The starting design was an antibody Fv, made of heavy-chain (HC) and light-chain (LC) variable domains, set against the large ribosomal subunit protein uL23 of Thiobacillus denitrificans. Every structure and every effect on binding described here was predicted by computation, not measured.

Target sequence: MGAISQERLLKVILAPVISEKSTRVADKLNQVVFRVLPDATKQEIGAAVASLFKVEVAGVQVLNVKGKVKRSGRVMGRRDSWKKAYVTLKPGQDIDFASGQ

Starting design: VH: QVQLVQSGGEVKKPGASVKVSCKASGYTFTRRPISWVRQAPGQGLEWMGWINPRRGRTNYEQKFQGRVTMTTDTSTGTAYMELRSLTSDDTAVYYCAREAPHRLYGLFISLYDVWGQGTTVTVSS VL: DIQLTQSPDSLAVSLGERATINCKSSQSLYLPYLKKNLLAWYQQKPGQPPKLLIYWASTRASGVPDRFSGSGSGTDFTLTISSLQAEDVAVYYCQQAVMSPYTFGGGTKVDIK

Structure prediction before any mutation:
Amino acid sequence: MGAISQERLLKVILAPVISEKSTRVADKLNQVVFRVLPDATKQEIGAAVASLFKVEVAGVQVLNVKGKVKRSGRVMGRRDSWKKAYVTLKPGQDIDFASGQ
Amino acid sequence: QVQLVQSGGEVKKPGASVKVSCKASGYTFTRRPISWVRQAPGQGLEWMGWINPRRGRTNYEQKFQGRVTMTTDTSTGTAYMELRSLTSDDTAVYYCAREAPHRLYGLFISLYDVWGQGTTVTVSS
Amino acid sequence: DIQLTQSPDSLAVSLGERATINCKSSQSLYLPYLKKNLLAWYQQKPGQPPKLLIYWASTRASGVPDRFSGSGSGTDFTLTISSLQAEDVAVYYCQQAVMSPYTFGGGTKVDIK
Repeated sequence: MGAISQERLLKVILAPVISEKSTRVADKLNQVVFRVLPDATKQEIGAAVASLFKVEVAGVQVLNVKGKVKRSGRVMGRRDSWKKAYVTLKPGQDIDFASGQ
Repeated sequence: QVQLVQSGGEVKKPGASVKVSCKASGYTFTRRPISWVRQAPGQGLEWMGWINPRRGRTNYEQKFQGRVTMTTDTSTGTAYMELRSLTSDDTAVYYCAREAPHRLYGLFISLYDVWGQGTTVTVSS
Repeated sequence: DIQLTQSPDSLAVSLGERATINCKSSQSLYLPYLKKNLLAWYQQKPGQPPKLLIYWASTRASGVPDRFSGSGSGTDFTLTISSLQAEDVAVYYCQQAVMSPYTFGGGTKVDIK
């Protein structure tokens, strides 16, 4: 397994996914949900979350989300695909997504 | 008022250890990591590591790995940094600094919004 | 490790004149998750700890006078003091918060000409 560069790890996590469903997942399954790069692997995602949030990761599950079809002038196109990651934290770990007060 | 108050200066011989304390007040101690940064005489700033008081998790700069131990006492709101096997190259002012939060996305950013006054450690034979 | 190179090493500026300090990073300081450049500027006066002036490359910390401004993105960053005052005589450091080890620039000493 080649080493994952630190620069790569900083790029793979794009945003948290905050919803009623993801809030319930966090409470019940100790999981947090992120938008990640479409080409990110489970290994990269786990390493990135551990590094960025200073936590221990138990597992990663991913879902590819296709971009919606759009029209741009006379050309049909597609918005960029993105990947959703469900990251399970080890017991006693959490990530606080409370608003920046 | 947020403050970080450090223990007094120390003079040590090579091979000894030093343990610097950093007492926090004015905020919830367990909500912010503490970094330790040192500055040799006439030199710039050098990051040594951080400790997250919530579970005592640490991250040390490689050159200090094996020689440094960072701990906290959450009942008193105090962080500690112990540096072992001192040499003259360890003569410096040692600072504790509080990491700024980014509450919106759950990150702690290693930007230092509050600093202790510094603790001078002199290592000489 | 990310290296930060500050220039100049020292700078002498007349009272009321503009002082400009540059910081160049060996790699991008942009963090997509936050959509921010994680670069900070600190002021350190003799015998004192550093004081945070600017974070996220361009945001002034609380209580920092308007004459201090930060700019830049990616790898090139600038701290500007628009009208130097006597109390601004200090050493200024840039610092990256992107990845461990969280490195500092070598510092720029600012003096009154």

Numbering runs sequentially along each chain rather than by an antibody scheme. Binder residues are marked HC or LC, and unmarked residues belong to the target.

The light chain covered a largely hydrophobic surface. LC Leu31, LC Val98 and LC Met99 gathered around helical Leu10, while LC Tyr33 lay against Ile13 through Pro16, Phe34 and Phe53. HC Leu107 adjoined them at Leu52 and Phe53. The heavy chain also met more polar loops: HC Trp50 rested against Lys54, HC Glu99 formed a salt bridge with it, HC Arg57 hydrogen-bonded to the backbone of Lys54 and Val55, and HC Arg54 paired with Asp94.

## Step 1: HC 54 and 103

HC p.Arg54Phe + HC p.Arg103His left predicted affinity about level with the starting design, which remained the running best. Phenylalanine gave up the salt bridge to Asp94 and only grazed Gly92. Histidine settled against Gln101, where arginine had made glancing contact. Either the salt bridge was worth little, as is common for exposed ion pairs, or the two edits offset each other.

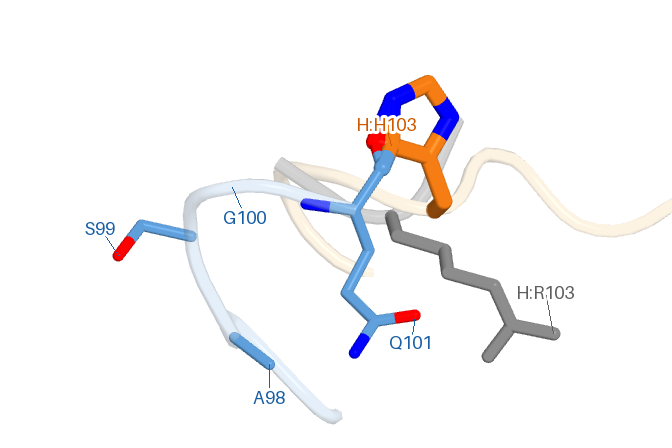
HC p.Arg103His beside Ala98, Ser99, Gly100 and Gln101, with the old side chain in gray, the new one in orange and target residues in blue. Each close-up shows one of several predicted models, with close polar atoms joined by dashes; the text goes by what most predictions agree on, which may be fewer bonds.

## Step 2: HC 57 and LC 31

With HC p.Arg57Glu + LC p.Leu31Phe, predicted affinity decreased, and both edits were dropped. The variant could not be placed reliably, so only the old contacts offered clues. Glutamate cannot replace arginine as a hydrogen-bond donor to the Lys54 and Val55 backbone, and it might be repelled by Glu56. Phenylalanine might also have crowded the space that leucine occupied against Leu10 and Leu52.

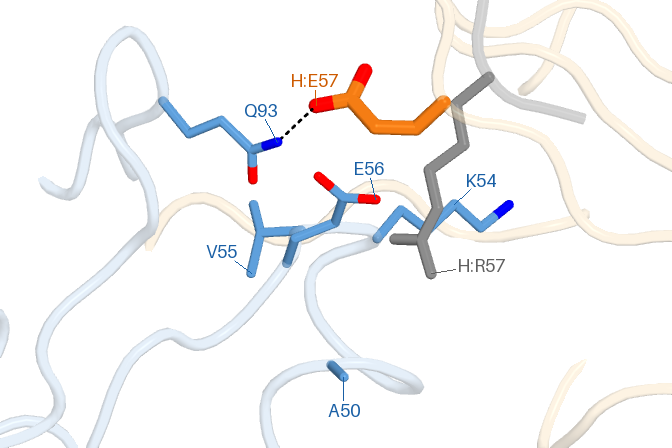
HC p.Arg57Glu near Lys54, Val55, Glu56 and Gln93.

## Step 3: HC 108 and LC 99

HC p.Phe108Asn + LC p.Met99Phe increased predicted affinity and became the running best. LC Phe99 kept methionine's contacts with Gln6 and Leu10 and also reached Ser51, suggesting that a flat, rigid ring suited this helical surface. HC Phe108 had only brushed Lys54, and asparagine made no persistent contact. HC Arg57 lost its packing against Lys54 and Val55. The new ring was a plausible source of the gain, although it was not tested alone.

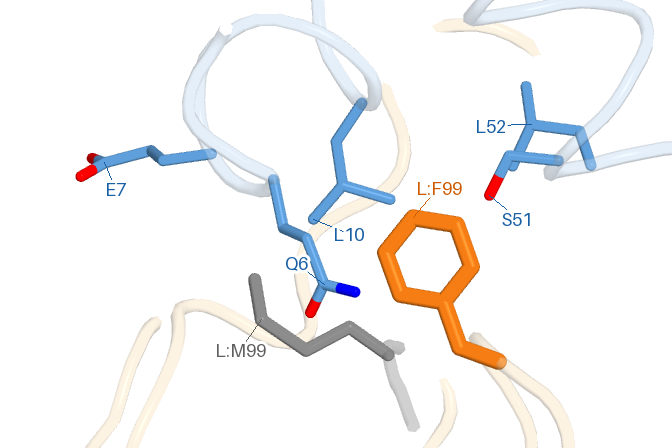
LC p.Met99Phe among Gln6, Glu7, Leu10, Ser51 and Leu52.

## Step 4: HC 33 and 106

After HC p.Pro33Phe + HC p.Gly106Asn, predicted affinity increased, and both edits were carried forward. Proline had made no lasting contact, whereas phenylalanine lay against Lys54, whose long aliphatic stem can pack well with a ring. HC Asn106 lost glycine's faint contacts with Phe53 and Ile95 through Phe97.

The pose also shifted. HC Arg55 gained a salt bridge to Glu56, HC Arg57 a hydrogen bond to the Lys54 backbone, and HC Arg54 packing against Asp94. The benefit may therefore have come from reseating the heavy chain as well as from the ring.

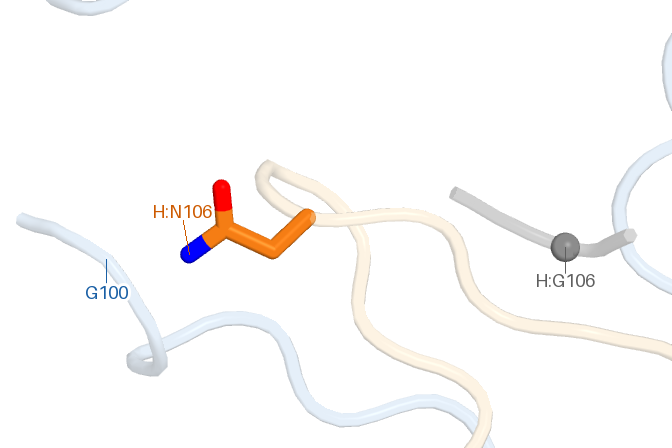
HC p.Gly106Asn near Gly100, with the old binder laid onto the new pose.

## Step 5: HC 55 and LC 99

Predicted affinity decreased sharply with HC p.Arg55Thr + LC p.Phe99Asn, and the pair was rejected. Threonine lost arginine's salt bridge to Glu56 and its hydrogen bond to the Pro91 backbone, and merely skimmed Gly92. LC Asn99 hydrogen-bonded to Ser51 but gave up the ring's packing against Gln6, Leu9 and Leu10.

As the pose moved, HC Arg57 and HC His102 lost their hold on Lys54, though HC Asn108 gained a hydrogen bond there. The new polar contacts apparently could not repay the losses on both chains.

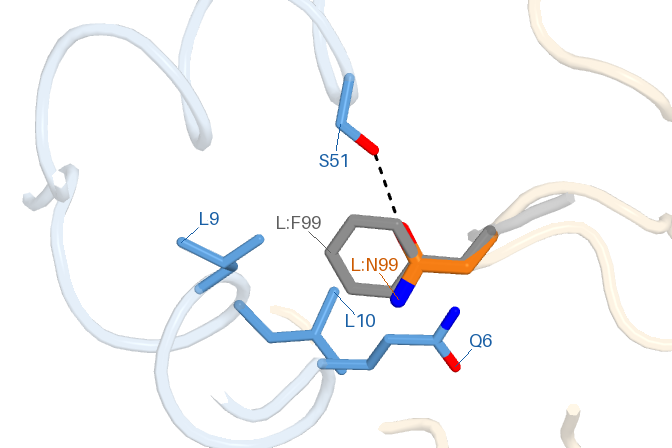
LC p.Phe99Asn beside Gln6, Leu9, Leu10 and Ser51.

## Step 6: LC 99 and 102

LC p.Phe99Trp + LC p.Tyr102Arg produced a large decrease in predicted affinity, and neither edit was kept. No dependable pose emerged. Tryptophan may have been too bulky for phenylalanine's place between the helices. LC Tyr102 had lain against Lys54, so arginine there could have brought like charges together.

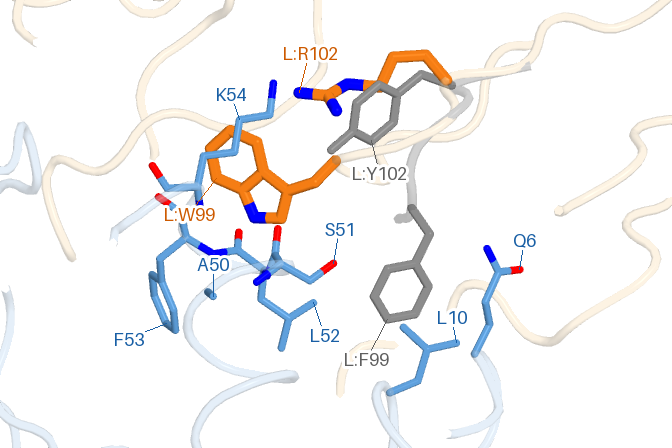
LC p.Phe99Trp + LC p.Tyr102Arg laid onto the earlier design's pose, near Gln6, Leu10, Ser51 and Lys54.

## Step 7: HC 107, LC 32 and 33

HC p.Leu107Ile + LC p.Pro32Val + LC p.Tyr33Phe increased predicted affinity, giving a new running best. Proline, which has no backbone NH, had made only light contact. LC Val32 formed a backbone-to-backbone hydrogen bond with Leu10 and packed against Leu10 and Lys11. LC Phe33 kept most of tyrosine's neighbors, exchanging Leu14 for Leu52, and carried no hydroxyl into the hydrophobic patch. HC Ile107 preserved the contact with Phe53.

Elsewhere, HC Arg55 moved from Glu56 and Pro91 to the Gly92 backbone, and HC Arg57 reached Gln93. The new backbone bond at LC 32 offered an attractive explanation, but the edits shared the credit.

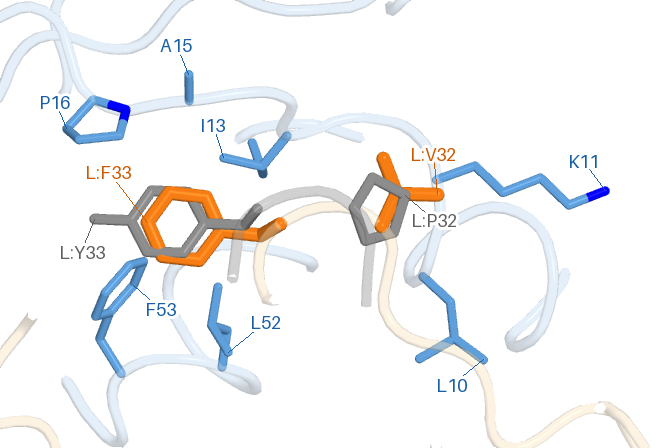
LC p.Tyr33Phe + LC p.Pro32Val against Leu10, Lys11, Ile13, Pro16, Leu52 and Phe53.

## Step 8: HC 31, LC 33 and 102

With HC p.Arg31Met + LC p.Phe33Glu + LC p.Tyr102Trp, predicted affinity decreased steeply, and the edits were discarded. The modelled placement was uncertain. HC Arg31 had made no regular contact, and LC Tyr102 by then only brushed Ser51 and Lys54. LC Phe33, however, had been surrounded by nonpolar residues. The cost of burying a carboxylate there was the likeliest cause, though the bulky tryptophan could have contributed.

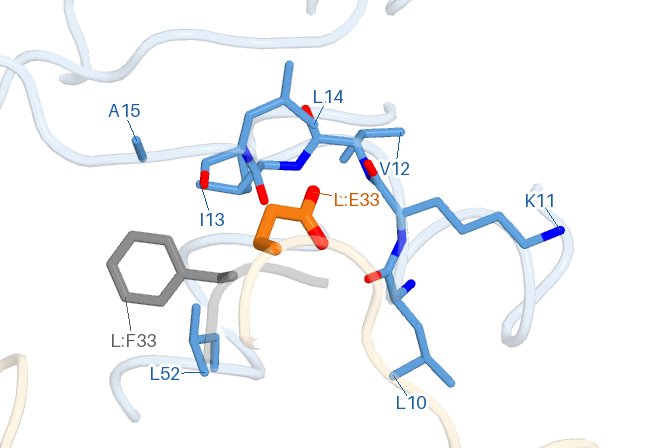
LC p.Phe33Glu laid onto the earlier design's pose, near Ile13, Leu14, Ala15 and Leu52.

## Step 9: LC 32, 33 and 99

LC p.Val32Glu + LC p.Phe33Met + LC p.Phe99Tyr decreased predicted affinity, so the running best stood. Glutamate kept the backbone bond to Leu10 but packed against Leu14 instead of Leu10. Methionine covered much the same patch as the ring had. LC Tyr99 retained only Gln6, losing Leu9, Leu10 and Ser51, and LC Gln27 lost its hydrogen bond to Gln6. Two edits had thus withdrawn packing from Leu10, which plausibly explained the decline.

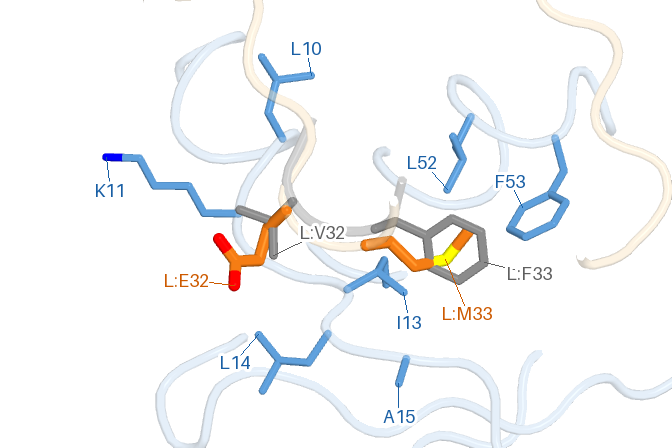
LC p.Phe33Met + LC p.Val32Glu beside Leu10, Lys11, Ile13, Leu14, Leu52 and Phe53.

## Step 10: HC 106 and 109, LC 102

Predicted affinity decreased with HC p.Asn106Ser + HC p.Ile109Trp + LC p.Tyr102Glu, and the set was not retained. Neither new heavy-chain residue engaged the target, where their predecessors had lightly touched Asp96 and Lys54. LC Glu102 formed a salt bridge with Lys54, and HC Tyr105 reached Ile18. Meanwhile, HC Arg55 lost its bond to Gly92, HC Arg57 left Gln93, and LC Val32 lost its packing against Leu10. An extra ion pair did not ensure a better interface overall.

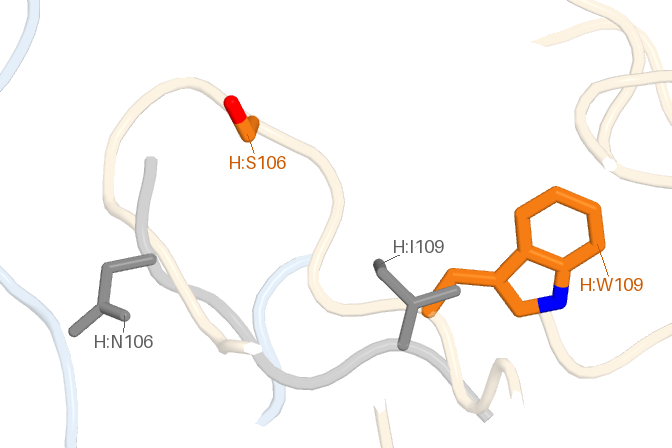
HC p.Asn106Ser + HC p.Ile109Trp, with the old binder laid onto the new pose and no target residue close enough to be drawn.

## Step 11: HC 54, 103 and 106

HC p.Arg54Val + HC p.Arg103Leu + HC p.Asn106Ser left predicted affinity essentially unchanged and did not displace the running best. Valine lost the Asp94 salt bridge, and HC 103 stayed clear of the target before and after. Serine formed a backbone-to-backbone hydrogen bond with Asp96, while HC Arg55 lost its bond to Gly92. Together with step 1, this suggested that the Asp94 salt bridge was dispensable.

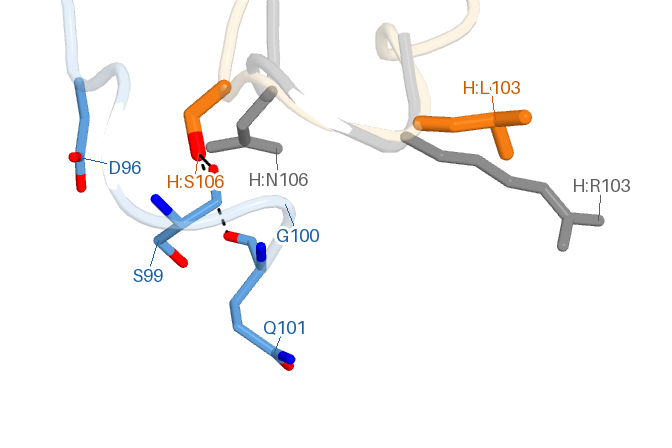
HC p.Asn106Ser + HC p.Arg103Leu near Asp96, Ser99, Gly100 and Gln101.

## Step 12: HC 99 and LC 102

For HC p.Glu99Asp + LC p.Tyr102Gly, predicted affinity decreased, and both edits were set aside. The shorter aspartate still paired with Lys54, while glycine lost tyrosine's slight contacts. Farther away, LC Gln27 and LC Ser28 lost hydrogen bonds to Gln6 and Glu7, and LC Val32 lost its packing against Leu10. The local changes explained little, although the tyrosine may have helped to position the loops.

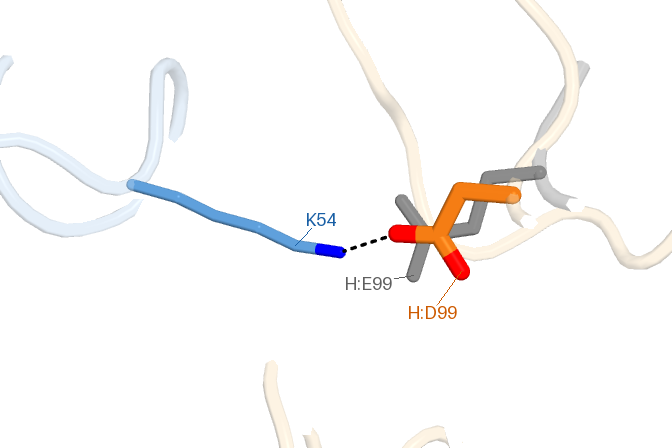
HC p.Glu99Asp beside Lys54.

## Step 13: HC 57 and LC 32

HC p.Arg57Asn + LC p.Val32Asp led to a decrease in predicted affinity, and the running best was kept. Asparagine, much shorter than arginine, lost the hydrogen bond to the Lys54 backbone and the packing against Glu56 and Gln93. LC Asp32 kept the backbone bond to Leu10 and contact with Lys11 but, like glutamate in step 9, no longer packed against Leu10. This suggested that a nonpolar side chain mattered alongside the backbone bond.

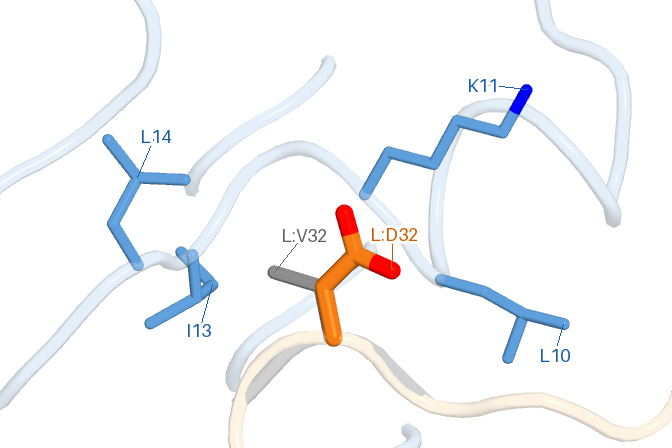
LC p.Val32Asp beside Leu10, Lys11, Ile13 and Leu14.

## Step 14: LC 27 and 102

Predicted affinity decreased under LC p.Gln27Leu + LC p.Tyr102Asp, and neither edit was adopted. Leucine lay against Gln6 and Glu7 but could not reproduce glutamine's hydrogen bond to Gln6. Aspartate found no stable partner despite the nearby Lys54. The bonds from LC Ser28 to Glu7 and from HC Arg55 to Gly92 disappeared, as did LC Val32's packing against Leu10. That last loss had also accompanied glutamate and glycine at LC 102, hinting at a supporting role for tyrosine.

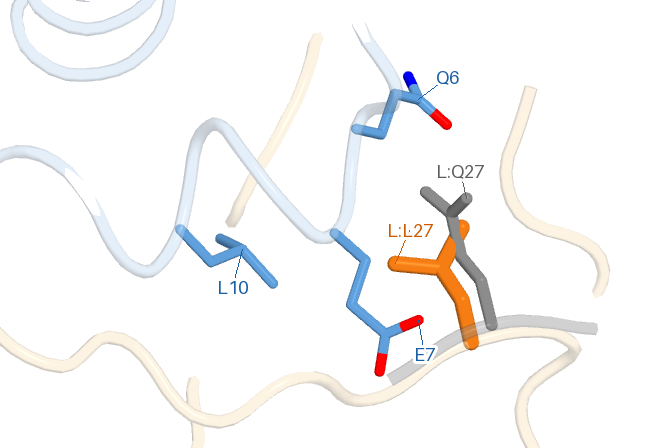
LC p.Gln27Leu beside Gln6, Glu7 and Leu10.

## Step 15: HC 108 and LC 33

With HC p.Asn108Glu + LC p.Phe33Val, predicted affinity held roughly steady, and the edits were not carried forward. Glutamate only grazed Lys54, losing the backbone hydrogen bond that HC Asn108 had by then acquired. Valine gave up Pro16, Phe34 and Leu52 but packed against Ile13, Leu14, Ala15 and Phe53 and added a backbone-to-backbone bond with Ile13. HC Arg55 and HC Arg57 lost contacts with Gly92 and Gln93, respectively. An aromatic ring therefore seemed unnecessary at LC 33, where a smaller hydrophobic residue could compensate.

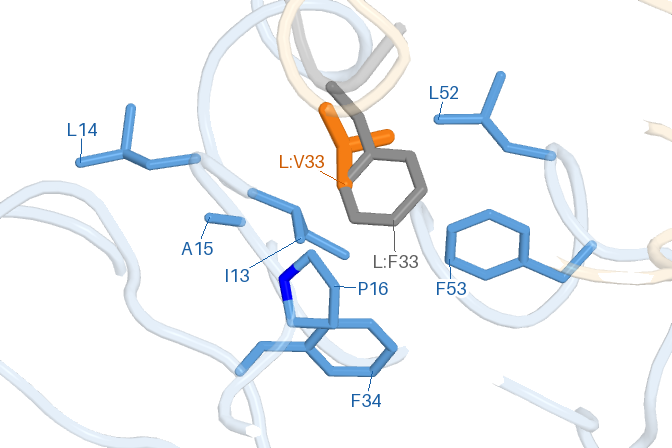
LC p.Phe33Val among Ile13, Leu14, Ala15, Pro16, Phe34, Leu52 and Phe53.

## The final design

The best design overall came from step 7 and carried HC p.Pro33Phe + HC p.Gly106Asn + HC p.Leu107Ile + HC p.Phe108Asn + LC p.Pro32Val + LC p.Tyr33Phe + LC p.Met99Phe. Its predicted affinity was far higher than that of the starting design, and its interface was modelled with confidence.

Final design: VH: QVQLVQSGGEVKKPGASVKVSCKASGYTFTRRFISWVRQAPGQGLEWMGWINPRRGRTNYEQKFQGRVTMTTDTSTGTAYMELRSLTSDDTAVYYCAREAPHRLYNINISLYDVWGQGTTVTVSS VL: DIQLTQSPDSLAVSLGERATINCKSSQSLYLVFLKKNLLAWYQQKPGQPPKLLIYWASTRASGVPDRFSGSGSGTDFTLTISSLQAEDVAVYYCQQAVFSPYTFGGGTKVDIK

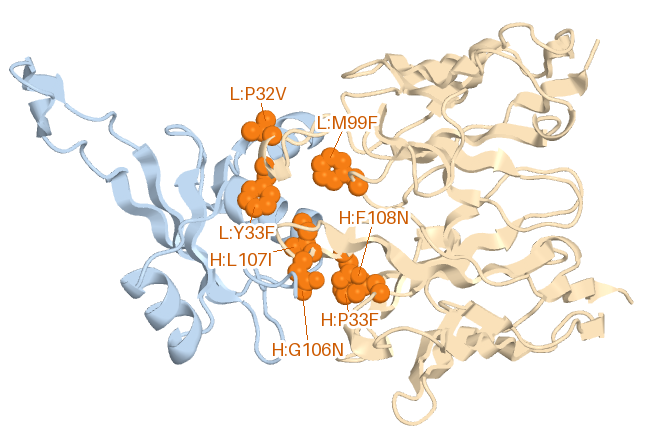
The whole final complex, with the target in pale blue, the binder in pale orange and the side chains that differ from the start as orange spheres.

## What the target asked of a binder

Because edits always came in groups, these preferences remain inferences. The predictions favored nonpolar cover over Leu10, supplied by LC Leu31, LC Val32, LC Val98 and LC Phe99, with a backbone at LC 32 able to hydrogen-bond to Leu10. The neighboring patch around Ile13 and Phe53 suited a hydrophobic residue at LC 33, either phenylalanine or valine, with an aliphatic one at HC 107.

At Lys54, the favored arrangement combined aromatic packing from HC Phe33 and HC Trp50 with a salt bridge from HC Glu99 and hydrogen bonds from HC Asn108 and HC Ser110. Around the edges, the predictions favored long hydrogen-bond donors at HC 55 and HC 57, and glutamine at LC 27. HC 54 and HC 103 tolerated change.

The predictions argued against acidic residues at LC 32 or LC 33, against polar or larger replacements for LC Phe99, and against shortening HC Arg55 or HC Arg57. They also favored leaving LC Tyr102 in place: despite its slight contact with the target, every variant that replaced it had lower predicted affinity.